# Side-chain swaps in a nanobody against acylphosphatase

The starting design is a nanobody that lays its CDR3 along a strand and neighbouring helix of a Bacillaceae acylphosphatase, while CDR2 and the framework meet an adjoining loop. Every structure and outcome here is a model's prediction, untested by experiment.

Target: MKRYHVEVHGNVQGVGFRQFTQSEAVKHNIHGWVRNKSNGVVEIEAEGTPQDMDHFLVAVQEGSPFSTVERLETSDLDSVDHNESFDVRF

Starting binder: EVQLVESGGGLVQPGRSLTLSCAASGFTISGKIVGWYRQAPGKQRELVAAIKRDGTGYADSVKGRFTISRDNAKNSIYLQMNSLRPEDTALYYCAITDPGRDTSYTWENKTYWGQGTQVTVSS

Here is the predicted structure of the unmutated complex.
């Protein structure tokens, strides 16, 4: 299993990005959560198999139709807080 | 050197059509995210249409009127604009994004921008 904290930089808030991320996470069997940070970054915690995680992060890098993703920054986690779902947090 | 050159803009009456073109040189567009953006005076640049790996997207304001396309053999991107309205007046930019992975921890998109072509819709 891979467990990542991800920060998404770009024009990524107010453009349907959190709902897009949730949809991609479900598609790729990723558990965790996504939220908007006050500094304009979208923050994700994600857990999944190495292959599912790679497909998920490729999708996140492309972003929702009206977003512009500039970069992702990831770091390893020991655990991800989830209930076998992927939630949008506010 | 990567260059994107837009053409096809102009002054047209409402209800008319224009086709914008974007010719890329210095790299191939195949496998990259391609899109058209626009910026009206005093407004932020907004996405109009994009072709991404998993589909094509349009802004709600242009759905059914605009069509984005790509021709990988000609290394070019097009925007067919039909039924033009005064609110479509803007500087139109083509943009090409090359997804990258600099390290296992940093995934950086490199976006290349054209200089823009002006579209003015007025009586």
């Amino acid at each position: 299993m891979k467990r990542y904290h991800v920060e998404v930089h770009g024009n990524v808030q107010g453009v349907g990005f959190r709902q897009f991320t949730q949809s991609e996470a479900v598609k790729h069997n990723i558990h965790g959560w996504v939220r908007n940070k006050s500094n304009g970054v979208v923050e994700i915690e994600a857990e999944g198999t190495p292959q599912d995680m790679d497909h998920f992060l490729v999708a996140v890098q492309e972003g929702s139709p009206f977003s512009t993703v500039e970069r992702l920054e990831t770091s390893d986690l020991d655990s991800v807080d989830h209930n076998e779902s992927f939630d949008v947090r506010f | 050197e990567v260059q994107l050159v837009e053409s096809g803009g102009g002054l047209v009456q409402p209800g008319r059509s224009l086709t914008l073109s974007c010719a890329a040189s210095g790299f191939t567009i195949s496998g990259k995210i391609v899109g058209w953006y626009r910026q009206a005076p005093g407004k932020q640049r907004e996405l109009v249409a994009a072709i991404k790996r998993d589909g094509t997207g349009y802004a709600d304001s242009v759905k059914g009127r605009f069509t984005i396309s790509r021709d990988n053999a000609k290394n070019s991107i097009y925007l067919q604009m039909n039924s033009l309205r005064p609110e479509d007046t803007a500087l139109y930019y083509c943009a090409i994004t090359d997804p990258g992975r600099d390290t296992s921890y940093t995934w950086e998109n490199k976006t290349y921008w054209g200089q823009g072509t002006q579209v003015t819709v007025s009586s």

Numbering runs sequentially along each chain, without an antibody scheme, and residues are the binder's unless labelled as the target's. Y105, W107 and N109 pair backbones with target T74, L72 and E70. K52 reaches into the target loop, while L47 and A59 rest against target F66.

## W107A

W107 lies against target L57, V58, Q61 and L72. With alanine, the binder is a weaker predicted hit than the starting design. No reliable pose emerges, plausibly because a methyl group cannot cover this patch.

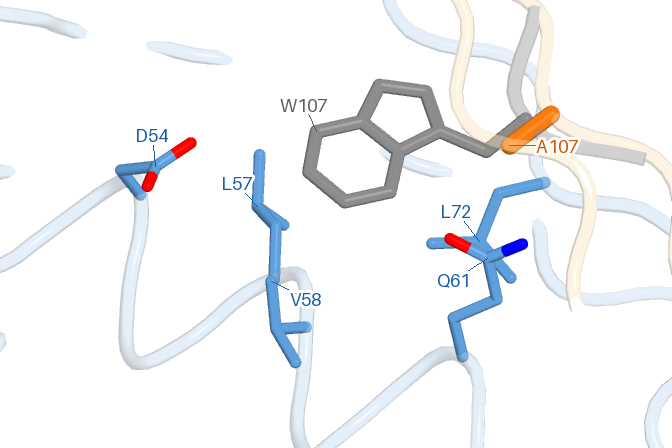
W107A near target L57, V58, Q61 and L72, with the old side chain gray, the new orange and target residues blue. Only one of the repeated predictions is pictured each time, with dashes for its possible hydrogen bonds; the text goes by what most predictions agree on, which may be fewer bonds.

## K52D, Y105S and N109Q

K52 hydrogen-bonds to the target loop's backbone, Y105 to target D76, and N109 to target Q61 and V69. This mutant is a large predicted regression. Its placement is uncertain, and no single swap can be blamed.

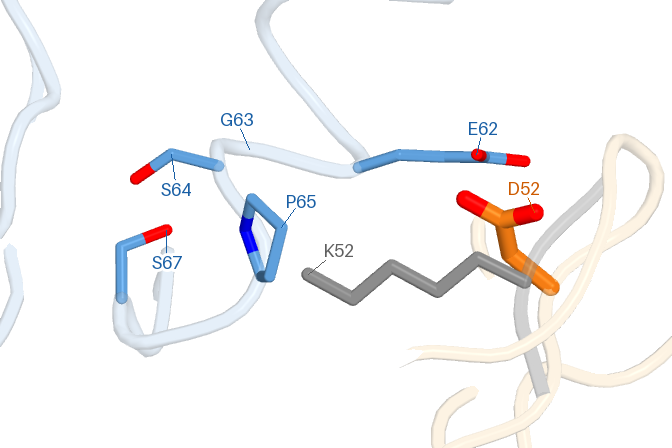
K52D, laid onto the earlier pose, near target E62, G63 and S64.

## W107R

Arginine replaces the ring covering target L57, V58, Q61 and L72. Predicted binding is essentially unchanged, so the start remains the running best. R107 keeps most of that packing and forms a salt bridge to target D54, but R101 loses its own, perhaps an even trade.

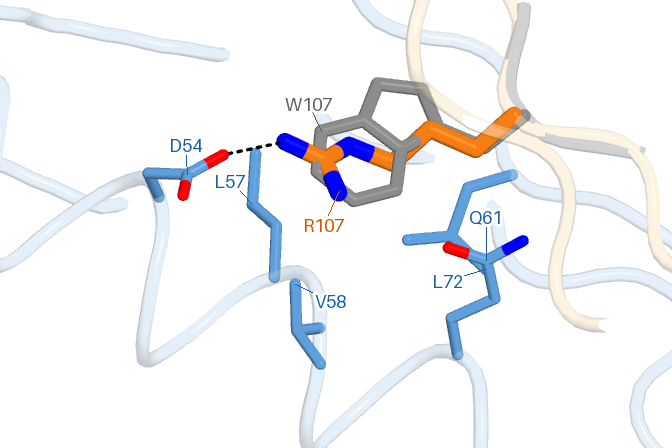
W107R near target D54, L57, Q61 and L72.

## D54S, S104P and W107R

Binder D54 sits near the acidic target E24 and E62, S104 grazes target T74, and W107 covers the leucine patch. The predicted effect on binding is strongly favorable, and all three swaps carry forward.

S54 touches target F20 and hydrogen-bonds to the backbone of target G63. R107 bridges to target D54, while P104 makes no lasting contact. Since W107R alone is neutral, relief of charge repulsion or loop stiffening by proline may contribute.

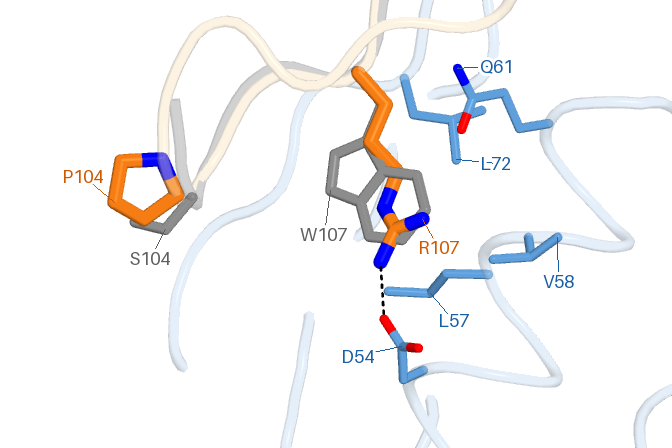
W107R and S104P, with target D54, L57, Q61 and L72.

## G100N

G100 bonds through its backbone to target Q61. Computationally, the mutant binds comparably to the running best and is set aside. N100 keeps that bond, which needs no particular side chain.

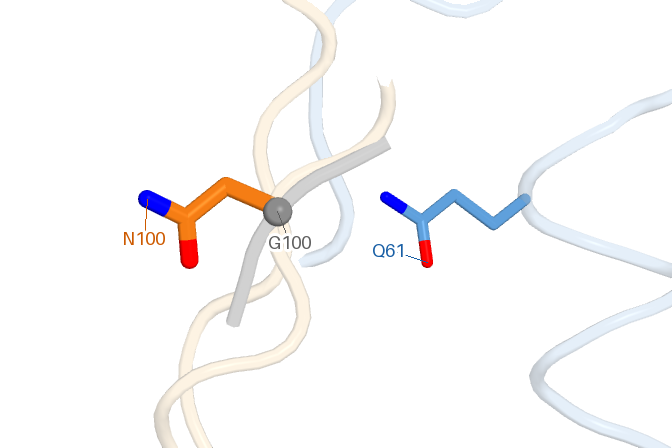
G100N beside target Q61.

## Y105R

Y105 rests on target T74 and D76, hydrogen-bonding to both. The arginine mutant is a comparable predicted hit and is not kept. Of these contacts only the backbone pairing with target T74 survives, suggesting the ring is dispensable here.

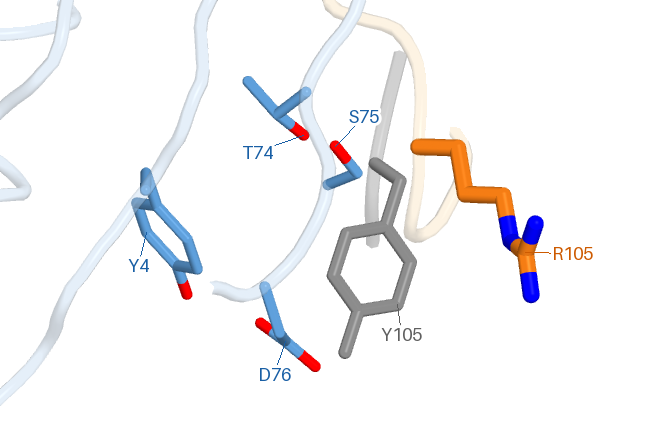
Y105R near target T74 and D76.

## G100N, Y105S and R107W

G100 contacts target Q61, Y105 target T74 and D76, and R107 target D54 and the leucine patch. The prediction is a regression from the running best. Backbone bonds persist, but the tyrosine packing and R107's salt bridge disappear, and either loss could matter.

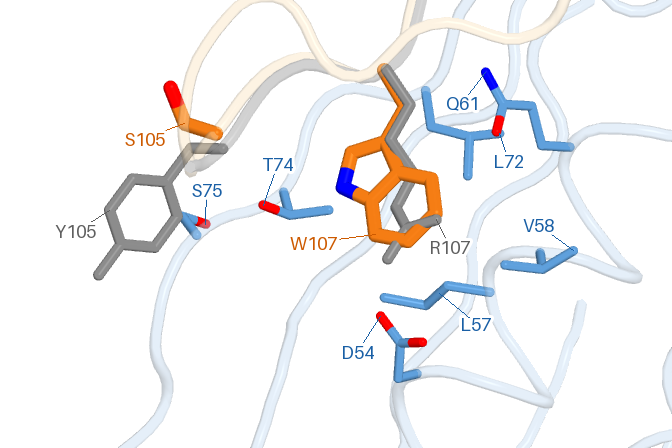
R107W and Y105S near target D54, L57, L72 and T74.

## S54D, D98V and Y105R

S54 touches target F20 and G63, D98 has no stable partner, and Y105 lies on target T74 and D76. Predicted binding is about unchanged, and the running best stands. Binder D54 again approaches the like-charged target E24, V98 makes no steady contact, and R105 holds target T74 by its backbone. Opposing effects may be cancelling.

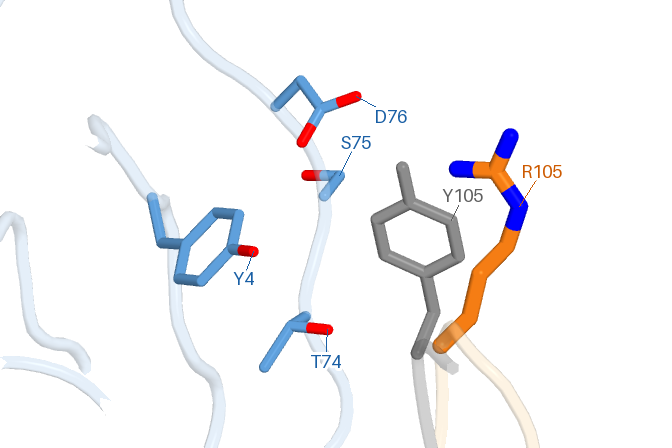
Y105R with target Y4, T74, S75 and D76.

## S54E

S54 meets target F20 and the backbone of target G63. The modelled effect of glutamate on binding is detrimental. E54 gains a salt bridge to target K27, but loses the backbone bond and sits near target E24, costs that apparently outweigh the gain.

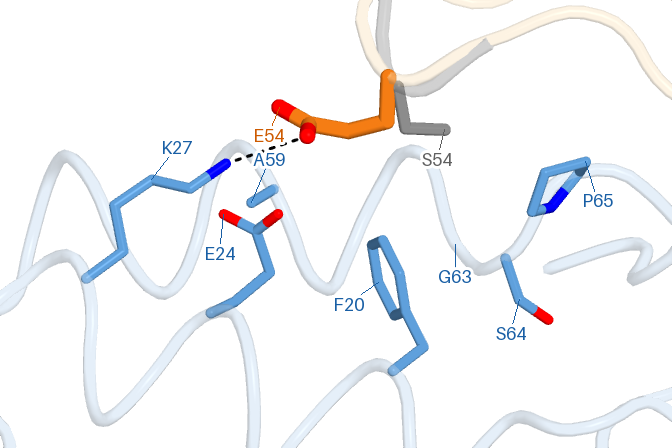
S54E near target F20, E24, K27 and G63.

## K52Q, Y105N and R107F

K52 now bonds to target E62, S64 and S67, Y105 covers target T74 and D76, and R107 bridges to target D54. Computationally, this mutant binds far less well than the running best. Q52 bonds to target E62 and G63 but misses target S64 and S67, N105 bonds to target T74, and F107 packs without a salt bridge. Several polar losses may add up.

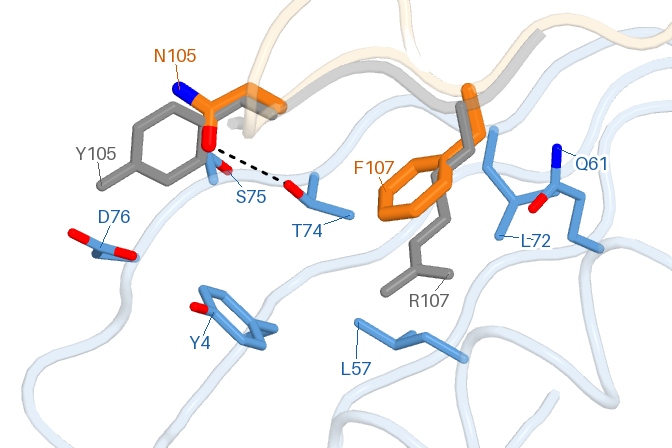
R107F and Y105N near target L57, Q61, L72 and T74.

## R107S

R107 stretches across target L57, Q61 and L72 and pairs with target D54. The serine mutant is a much weaker predicted hit. S107 retains backbone pairing but loses the packing and salt bridge, and Y105's side-chain contacts also vanish. Backbone pairing alone seems insufficient here.

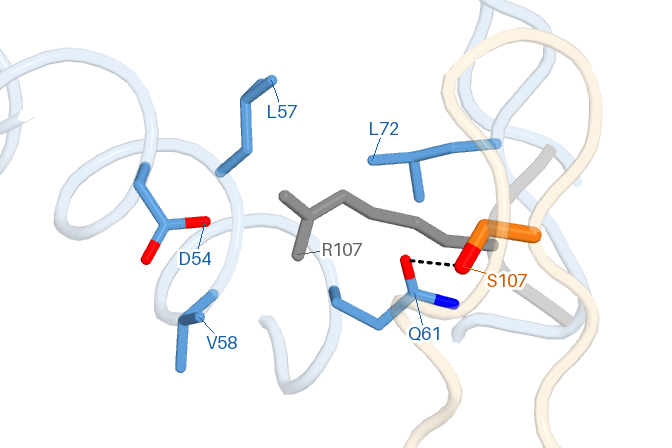
R107S near target D54, L57, Q61 and L72.

## D98V

D98, in CDR3, has no steady contact with the target. Valine is a predicted improvement, and this mutant becomes the running best. V98 has no steady contact either, although S54 now touches target P65 and R107 hydrogen-bonds to target Q61. Its own contacts cannot explain the gain, which might come through loop shape.

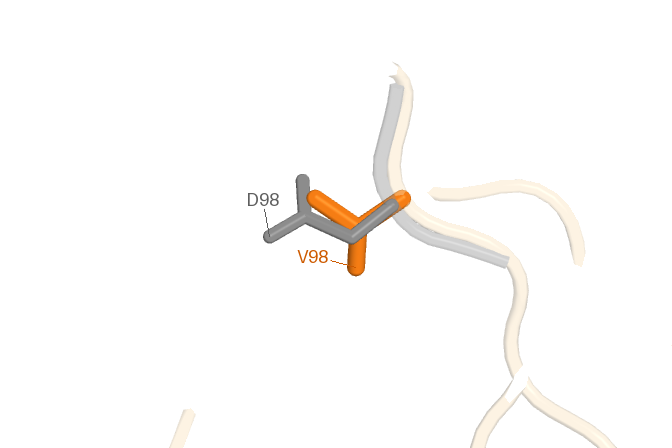
D98V, with no target residue close enough to draw.

## Y105W, R107K and N109D

Y105, R107 and N109 pair with target T74, L72 and E70 along the strand. Predicted binding is greatly weakened. The mutant finds no dependable pose, so contacts cannot tell us why.

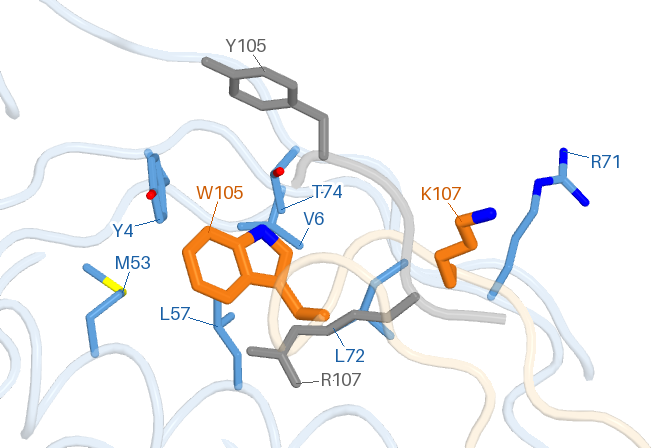
Y105W and R107K, laid onto the earlier pose, near target L57, L72 and T74.

## N109D

N109's side chain bonds to target Q61 and to the backbones of target Q61 and V69. The predicted effect of this swap alone is strongly detrimental. D109 keeps a bond to target Q61 and its strand pairing, but its side chain loses both backbone partners. The likely reason is that asparagine's amide donates hydrogen bonds to carbonyls, which charged aspartate cannot do.

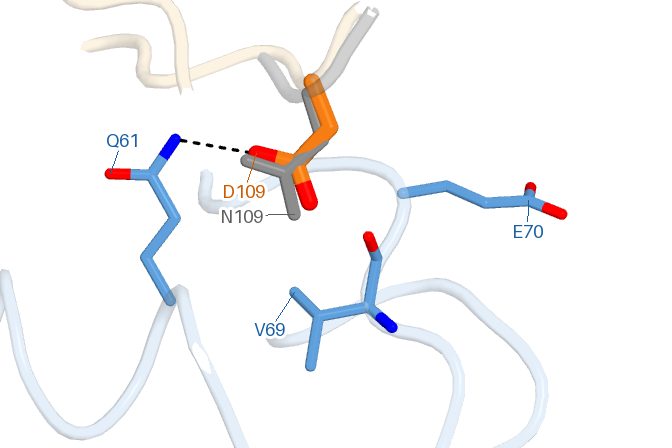
N109D near target Q61, V69 and E70.

## Y105N, E108T and N109H

Y105 leans on target T74, E108 on target R71, and N109 links target Q61, V69 and E70. Computationally, the mutant compares very unfavorably with the running best. H109 still bonds to target Q61 and V69 but loses the strand pairing, while N105 and T108 give up their predecessors' packing. The bulkier histidine may displace the loop, though it is not isolated here.

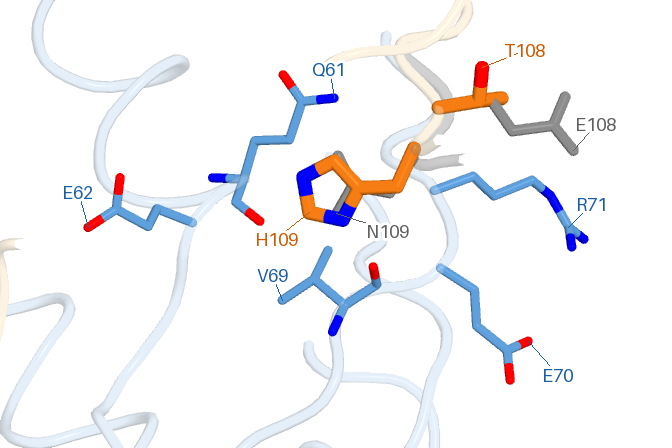
N109H and E108T near target Q61, V69, E70 and R71.

## Y58P

Y58, in CDR2, only brushes target F66. The proline mutant is a weaker predicted hit. P58 is equally peripheral, but A59 loses contact with target F66, and E108 with target R71. Proline may distort the backbone that positions its neighbours.

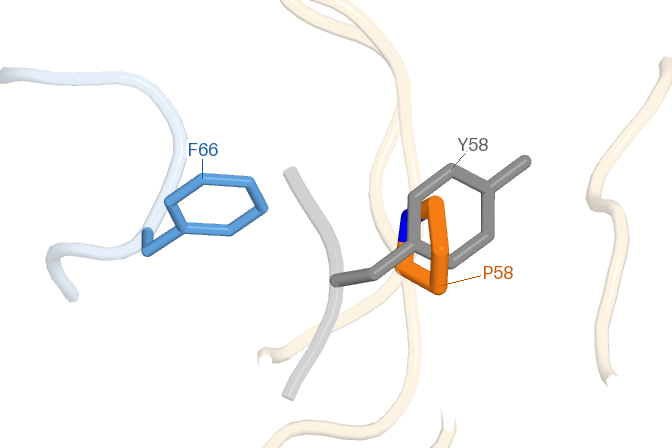
Y58P beside target F66.

## R53K, T56I and N109K

R53 contacts target E62, T56 skims target P65, and N109 bonds to target Q61 and V69. Together the swaps are a large predicted regression. K53 and I56 preserve the old contacts, whereas K109 trades the hydrogen bond to target V69 for one to target E62. P99, G100 and R101 lose contacts too, hinting that lysine fits poorly at 109.

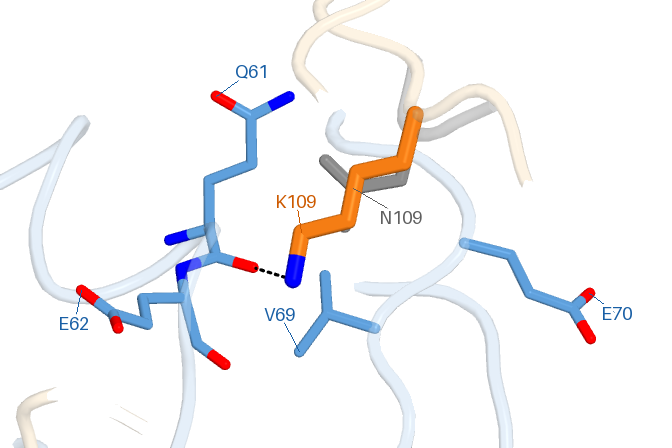
N109K near target Q61, E62, V69 and E70.

## K52N, G55L and R107K

K52 grips the target loop, G55 scarcely reaches target P65, and R107 spans the leucine patch to target D54. Modelled binding is sharply weakened. L55 gains packing on target P65, but N52 loses the bonds to target S64 and S67, and K107 keeps only backbone pairing. The blame may be shared, but positive charge alone does not seem to reproduce arginine's contacts.

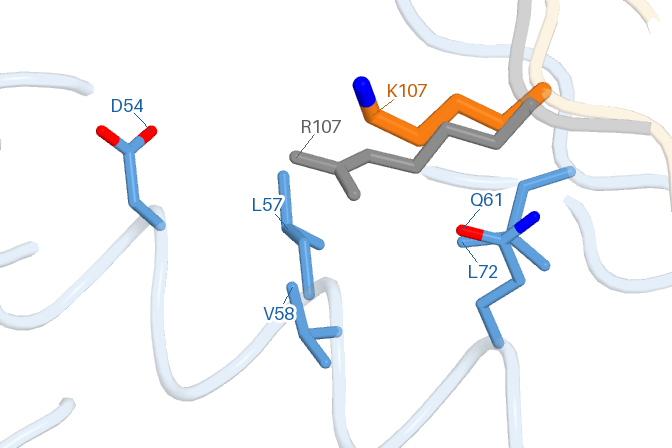
R107K near target D54, L57, Q61 and L72.

## T56Y

T56 sits at the rim, just grazing target P65. The predicted effect of tyrosine on binding is neutral, and it is not kept. Y56 makes equally little contact, so its extra bulk probably goes unused.

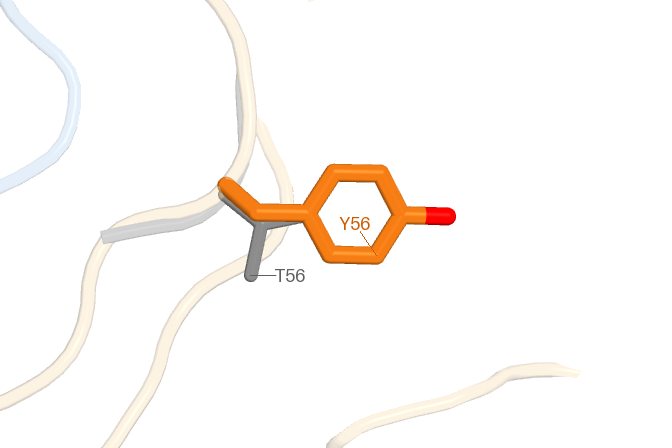
T56Y, with no target residue near enough to show.

## The overall best design

The best design carries D54S, D98V, S104P and W107R. It is predicted to bind far better than the start, with a confidently modelled interface.

Final binder: EVQLVESGGGLVQPGRSLTLSCAASGFTISGKIVGWYRQAPGKQRELVAAIKRSGTGYADSVKGRFTISRDNAKNSIYLQMNSLRPEDTALYYCAITVPGRDTPYTRENKTYWGQGTQVTVSS

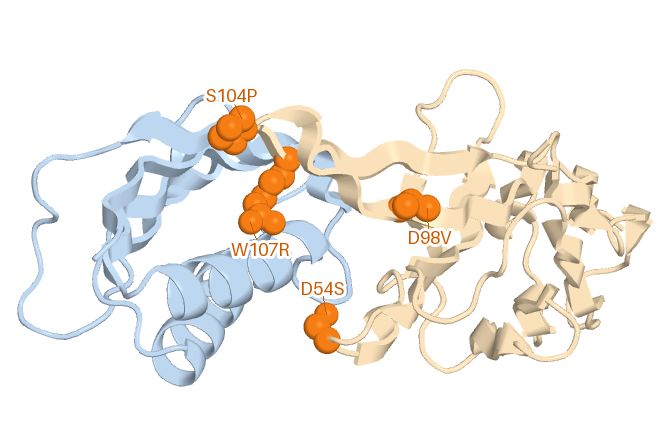
The final complex, with the target pale blue, the binder pale orange and the changed side chains as orange spheres.

## What this target wants

The predictions favor a CDR3 whose positions 105, 107 and 109 pair backbones with the target strand. At 109 they favor asparagine, a compact donor for the backbones of target Q61 and V69. At 107 they favor a large side chain covering target L57 and L72, with arginine also reaching target D54. Positions 56, 100 and 105 each tolerate the single swap tried, and valine is preferred to aspartate at 98.

In CDR2, the predictions favor small, neutral serine at 54, beside target F20 and E24. Lysine at 52 appears suited to the target loop's backbone, although it is only replaced alongside other swaps. They argue against small residues at 107, aspartate at 109, glutamate at 54 and proline at 58.